A minibinder against a tail fiber assembly protein

The starting design is a 63-residue minibinder that meets its target, a tail fiber assembly protein, mainly through its long N-terminal loop and its second helix. All structures and binding effects described here are computed, not measured.

Target: MKTYTHFKKYIPVEKKHGDNVLYLLSDEGVDWYDCQNEFRQDTLKVQYSDDGYIAQASYDVTLLVPYGYSVSELEHDGDEDEVVGKIYDGSKISDYVESTDEKIKRLSSEHQELRTVAINELNNIKMAIDLEVATDYEIELFPKLKAYVLELSSLTTSEFSKKKFSFPVKPV

Starting binder: KKKKKGNSGGIIVPITDEQGNLIDLYYELAEKLDTKHDEDELMRELQKALFKELKEEKKKLEQ

Co-folded model of the target and the binder:
Amino acid sequence: MKTYTHFKKYIPVEKKHGDNVLYLLSDEGVDWYDCQNEFRQDTLKVQYSDDGYIAQASYDVTLLVPYGYSVSELEHDGDEDEVVGKIYDGSKISDYVESTDEKIKRLSSEHQELRTVAINELNNIKMAIDLEVATDYEIELFPKLKAYVLELSSLTTSEFSKKKFSFPVKPV
Amino acid sequence: KKKKKGNSGGIIVPITDEQGNLIDLYYELAEKLDTKHDEDELMRELQKALFKELKEEKKKLEQ
């Protein structure tokens, strides 16, 4: 089972594959394109960062471009995408554990998207009400949607850090 | 700006500028992620895009 660590950009003495190719050299001193044939065909190749995060995986090693990553092969029974985003510790794969900062960042992005969608819908219904062309459904939805937008606007990042946080449910 | 594509029998994709720096996909992704300043996140998205591009190129070669 082969492992090559920390592929970095370099300029080879001879550019065997042309000028517009990303040449990569491992810490072991091996060129990425030269070592591809060293991997078994039936193994899963995992491309991972120093913290073990699997950025990509493939049974076909030629589909990987491990700039800034390490590559290991391992026996696997399943689809390639099952392991992407999981953690490889050099021996086994485990689930990714999101940090508090990453969680806040992810939930802040989702919060902004939810607010934008809801505000746009609220404005469209308000216009229909003002023009006296709103349906009975839209008239009934409007106060529910308004309360939803206000609830979203009251959320802060401190709530995103809580273990059991979930967004309010968008009314229909 | 010129885009570069990999088309070497499914082995090698030319994805750098004349100085050997990643371009095209990297800058395209950076523009799409315009609020992202986390290099790790950008690299992860680049890897997804590269994998997709290489699969498409390999599929063309099998035709």

In the binder's loop, Ile12 and Pro14 to Thr16 lie against target His17, Asn20, Val21, Leu22 and Tyr33. Along helix 2, Arg44 rests on target Tyr53, Gln47 hydrogen-bonds to the target's own Gln47, and Leu50, Phe51, Leu54 and Lys55 cover the patch around target Leu63 and Val65. Lys58 adds a salt bridge to target Asp60. Every swap is made in the binder, starting from the baseline, meaning the best design so far.

1. With arginine 44 to threonine and lysine 55 to phenylalanine, predicted affinity falls far below the baseline. The original helix 2 side chains reach target Tyr53 and Leu63, respectively. Threonine may be too short for that reach, but the design has no reliable pose to inspect.

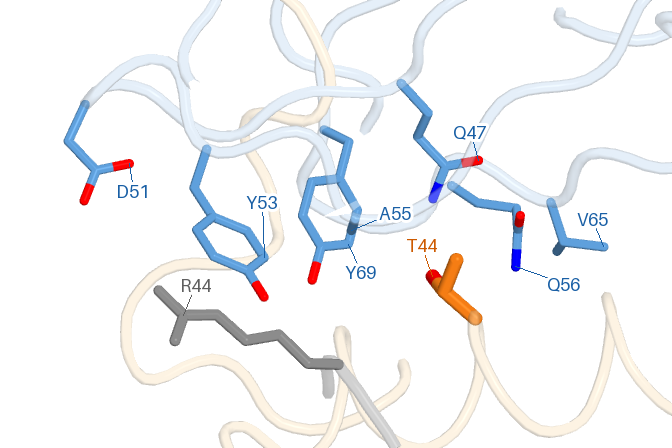
Arginine 44 to threonine near target Tyr53 and Ala55, with the old side chain gray, the new one orange and target residues blue. Throughout, dashed lines are the polar contacts of just the one model drawn; a bond that most other predictions lack is treated as absent in the text.

2. Modelled binding after proline 14 to glutamine and phenylalanine 51 to threonine is greatly reduced. Pro14 ordinarily touches target Asn20, while Phe51 spans target Gln56, Ser58 and Leu63. Docking becomes uncertain, plausibly because threonine cannot cover the ring's footprint.

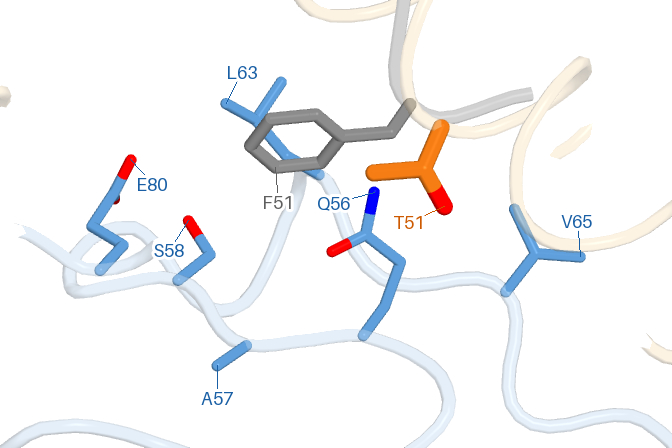
Phenylalanine 51 to threonine beside target Gln56, Ser58 and Leu63.

3. Once we swap arginine 44 to lysine and leucine 50 to tyrosine, binding is expected to decrease sharply. No clear placement emerges. Lysine keeps the charge but lacks arginine's flat end to lay against target Tyr53, and tyrosine may crowd target Val65 where leucine fits.

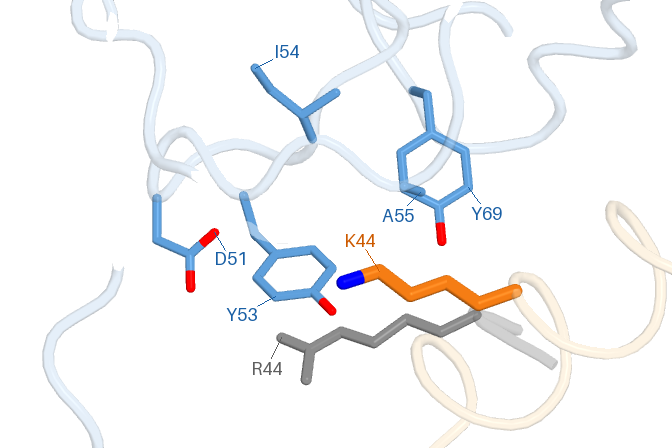
Arginine 44 to lysine near target Asp51 and Tyr53.

4. Against the baseline, lysine 4 to serine with glycine 10 to tyrosine is predicted to make a poorer binder. Neither loop residue holds the target steadily beforehand, and the new pose is uncertain, so contacts do not explain this.

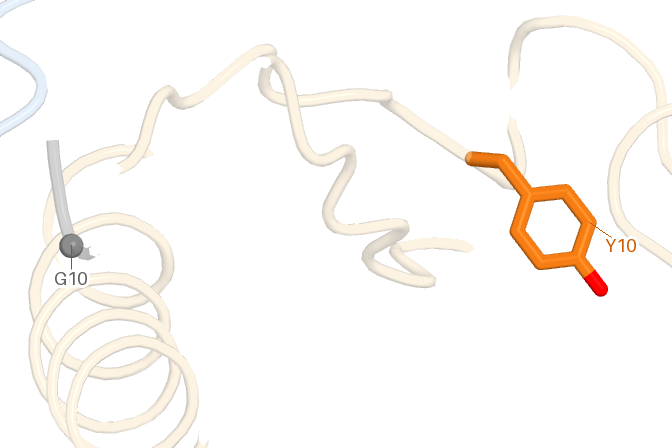
Glycine 10 to tyrosine, with no target residue close enough to draw.

5. Lysine 1 to asparagine with lysine 3 to tyrosine gives tighter predicted binding. Neither position engages the target steadily, before or after, so the effect looks indirect. Nearby, binder Lys4 gains hydrogen bonds to the backbone of target His17 and Asp19, and binder Asn7 to that of target Lys16, although binder Ile15 and Leu22 give up some packing. This design becomes the baseline.

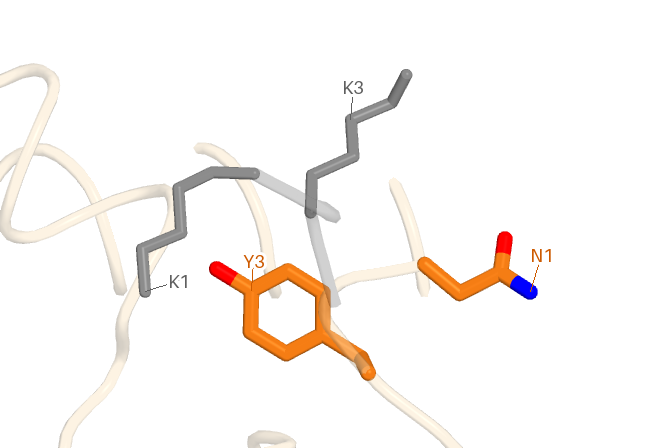
Lysine 1 to asparagine and lysine 3 to tyrosine, with no target residue close enough to draw.

6. For asparagine 7 to glutamine with methionine 43 to isoleucine, computed affinity falls steeply. In the baseline, Asn7 bonds to target Lys16 and His17, and Met43 leans on target Tyr67. A longer amide or a branched helix residue could spoil these fits, though the pose is too uncertain to tell.

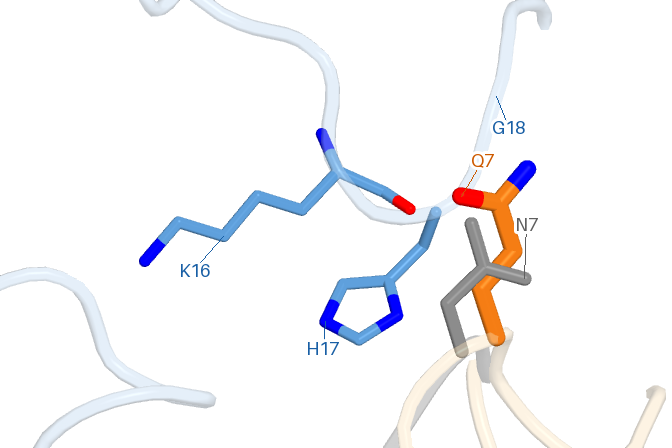
Asparagine 7 to glutamine beside target Lys16 and His17.

7. Predicted binding after threonine 16 to tyrosine and phenylalanine 51 to serine is much weaker. No dependable complex forms in the model. Tyrosine may be too bulky where Thr16 meets target Val21 and Leu22, and serine offers target Leu63 little nonpolar surface.

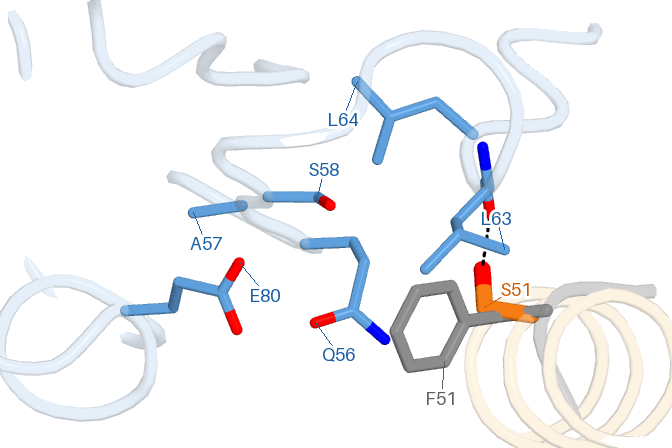
Phenylalanine 51 to serine beside target Gln56, Ser58 and Leu63.

8. With isoleucine 11 to leucine and lysine 48 to phenylalanine, binding is expected to decrease. Leucine loses isoleucine's packing against target His17 and Tyr33, and neighbouring loop contacts rearrange, suggesting that side-chain shape matters here. Position 48 only grazes target Gln56 either way.

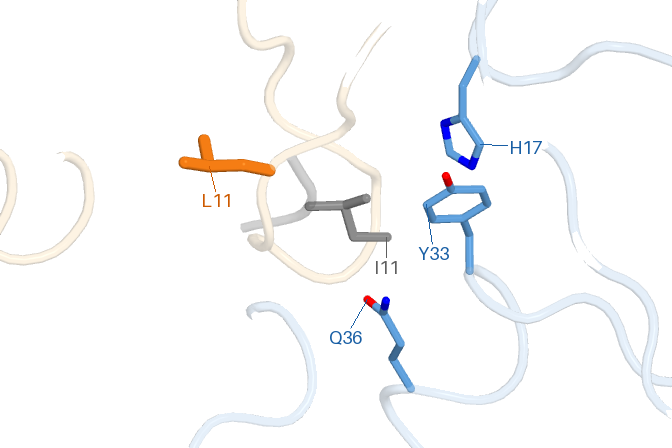
Isoleucine 11 to leucine near target His17, Tyr33 and Gln36.

9. Asparagine 7 to alanine with glutamine 47 to methionine is predicted to leave a poorer binder. Alanine lets go of target Lys16 and His17. Methionine touches target Leu22 and Val65 but does not replace glutamine's hydrogen bonds to target Gln47 and the Val65 backbone. Either loss could be responsible.

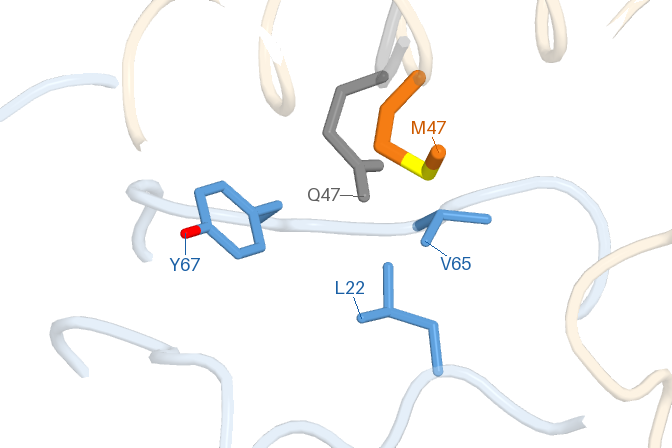
Glutamine 47 to methionine near target Leu22, Val65 and Tyr67.

10. Glutamine 47 to isoleucine with lysine 55 to leucine gives far looser modelled binding. The binder cannot be placed reliably. Isoleucine has no amide for the hydrogen bonds at position 47, a plausible cost, though the swap beside target Leu63 may contribute.

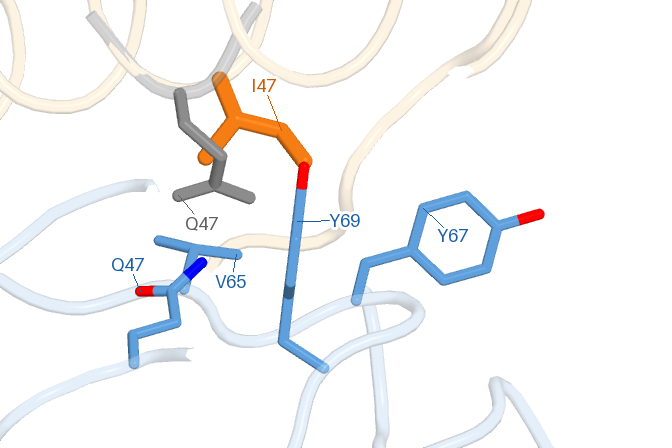
Glutamine 47 to isoleucine near target Gln47, Val65 and Tyr69.

11. For isoleucine 15 to glutamate with arginine 44 to phenylalanine, predicted affinity falls. Position 15 still just brushes target Asn20, while phenylalanine keeps contact with target Tyr53 and adds Ala55. However, the binder shifts and its Lys4 and Asn7 lose hydrogen bonds, perhaps outweighing the added packing.

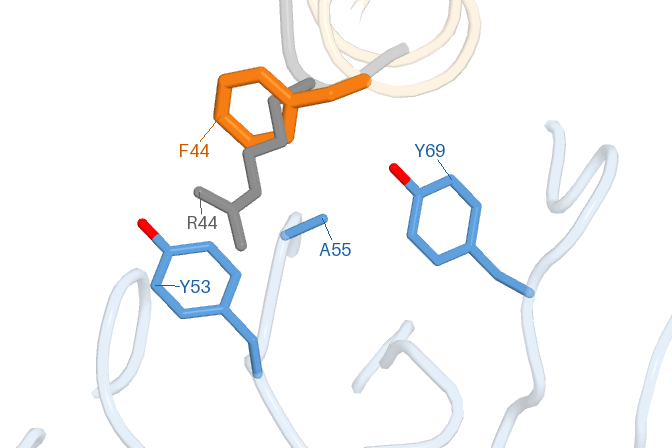
Arginine 44 to phenylalanine beside target Tyr53, Ala55 and Tyr69.

12. Computed binding after lysine 55 to arginine and lysine 58 to arginine is reduced. Arg55 finds a salt bridge with target Glu80 and Arg58 retains the one with target Asp60, but both leave target Leu63, and the hydrogen bond to target Thr62 disappears. The lysines apparently supply more than charge.

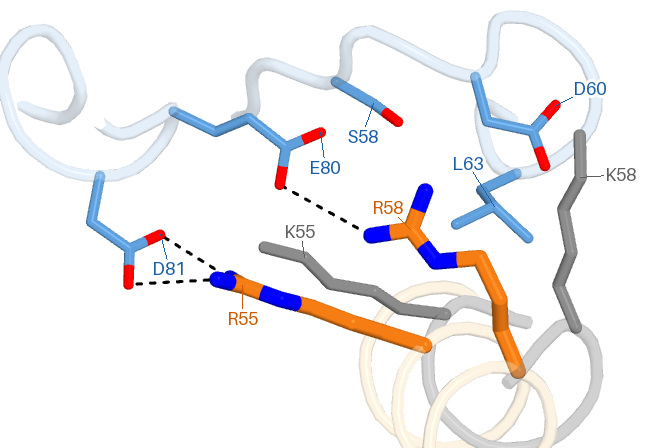
Lysines 55 and 58 to arginine near target Asp60, Leu63 and Glu80.

13. Once we swap glycine 9 to serine and leucine 22 to methionine, binding is expected to drop sharply. Binder Gly9 has no steady partner, while binder Leu22, in helix 1, meets the target's Leu22. Lost loop flexibility or altered packing might matter, but without a trustworthy pose the cause stays open.

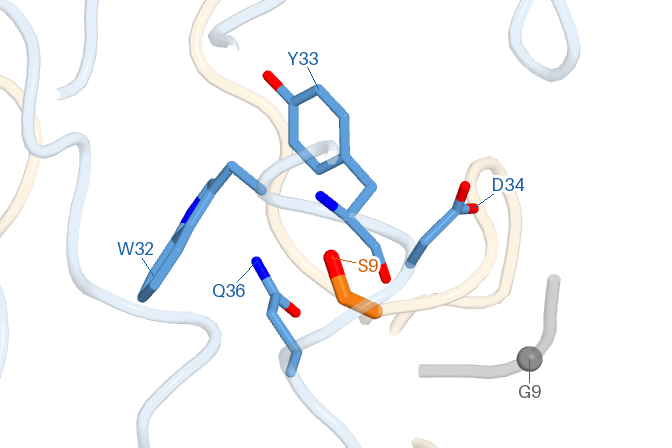
Glycine 9 to serine near target Trp32, Tyr33 and Gln36.

14. Valine 13 to serine with phenylalanine 51 to isoleucine is predicted to make a far poorer binder. Its placement is unresolved. Polar serine probably suits target His17, Val21 and Tyr33 less well than the valine nestled there, and isoleucine, though hydrophobic, lacks phenylalanine's broad face.

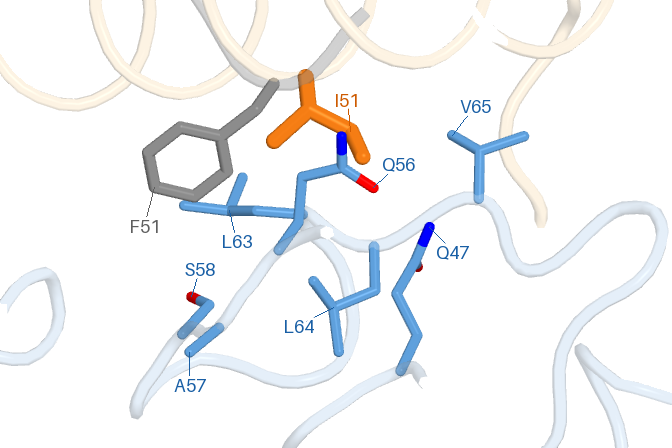
Phenylalanine 51 to isoleucine beside target Gln56, Ser58 and Leu63.

15. Isoleucine 15 to threonine with phenylalanine 51 to valine gives much looser predicted binding. Again no convincing pose appears. Since Ile15 only skims target Asn20, suspicion falls on removing the ring over target Leu63, although that swap is not isolated.

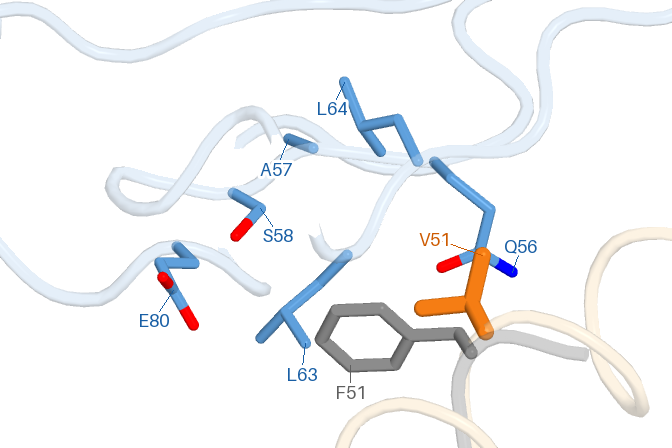
Phenylalanine 51 to valine beside target Gln56, Ser58 and Leu63.

16. For aspartate 17 to leucine with aspartate 34 to proline, predicted affinity rises greatly. Where Asp17 hardly reaches target Asn20, Leu17 in helix 1 packs against target Asn20 and Val21 and makes a backbone hydrogen bond with the former. Pro34 brings a previously unengaged loop position onto target Ser109. The pose shifts, trading hydrogen bonds from binder Lys4 and Asn7 for packing by binder Ile12 and Pro14. Nonpolar side chains are probably easier to bury here than carboxylates, but neither swap can take sole credit. Both enter the baseline.

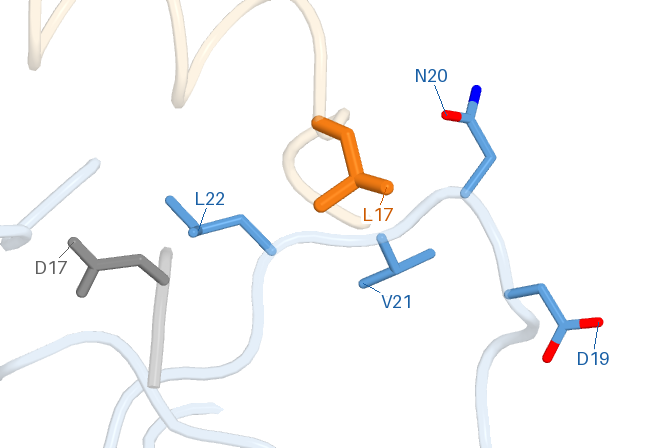
Aspartate 17 to leucine beside target Asn20 and Val21.

17. Modelled binding after glycine 9 to threonine and threonine 16 to leucine is about unchanged. Position 9 still has no steady partner, and position 16 remains at the fringe of target Asn20, Val21 and Leu22. Binder Lys5 picks up target Tyr59 without evident benefit, and the baseline stands.

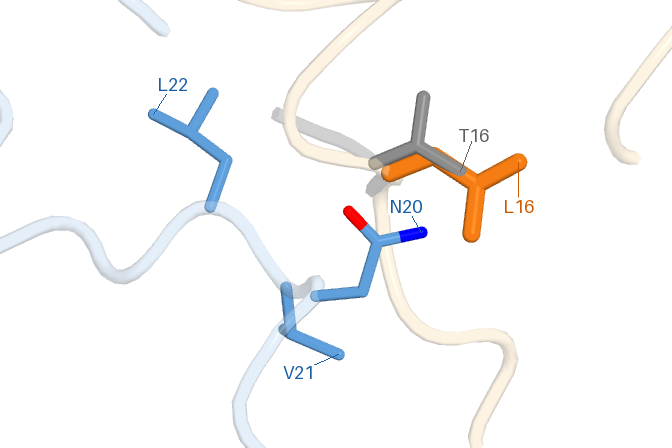
Threonine 16 to leucine near target Asn20, Val21 and Leu22.

18. With lysine 2 to tryptophan and lysine 36 to asparagine, binding is expected to stay roughly level. Position 2 makes no lasting contact either way, and the shorter asparagine largely withdraws from target Asp51, suggesting that this contact matters little. Neither swap is kept.

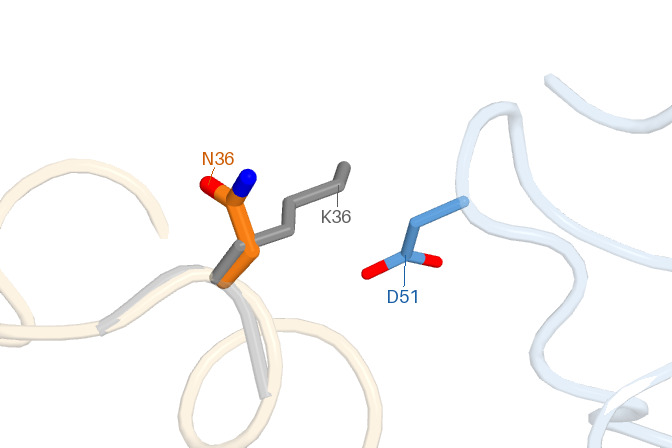
Lysine 36 to asparagine beside target Asp51.

The best overall is design 16, predicted to bind far better than the start, with a confidently modelled interface. It carries lysine 1 to asparagine, lysine 3 to tyrosine, aspartate 17 to leucine and aspartate 34 to proline.

Final binder: NKYKKGNSGGIIVPITLEQGNLIDLYYELAEKLPTKHDEDELMRELQKALFKELKEEKKKLEQ

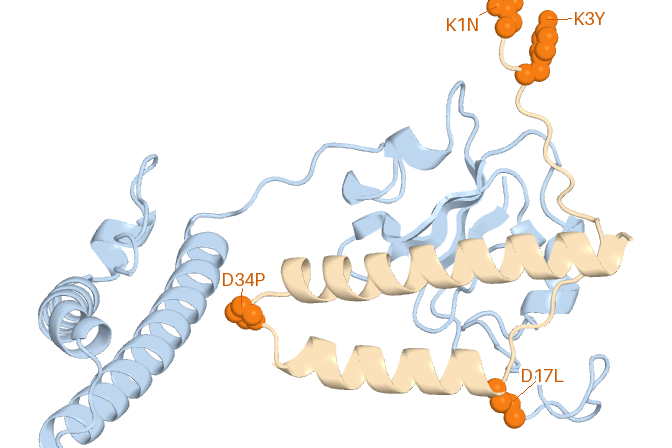
The final complex, with the target pale blue, the binder pale orange and side chains that differ from the start as orange spheres.

For this target, the predictions favor a helix 2 with arginine at 44 against target Tyr53, a hydrogen-bonding glutamine at 47, and a broad aromatic ring at 51, flanked by leucines at 50 and 54 over target Leu63 and Val65. Lysines at 55 and 58 add packing, the latter also pairing with target Asp60. Earlier in the binder, they favor nonpolar side chains at 12, 14, 15 and 17 against target His17, Val21, Leu22 and Tyr33, with proline at 34 beside target Ser109.

They disfavor smaller, nonaromatic residues at binder position 51, hydrophobic replacements at 47, and treating lysine and arginine as interchangeable. Because the swaps all come in pairs, each single-position preference remains an inference, with Phe51 the most consistently supported.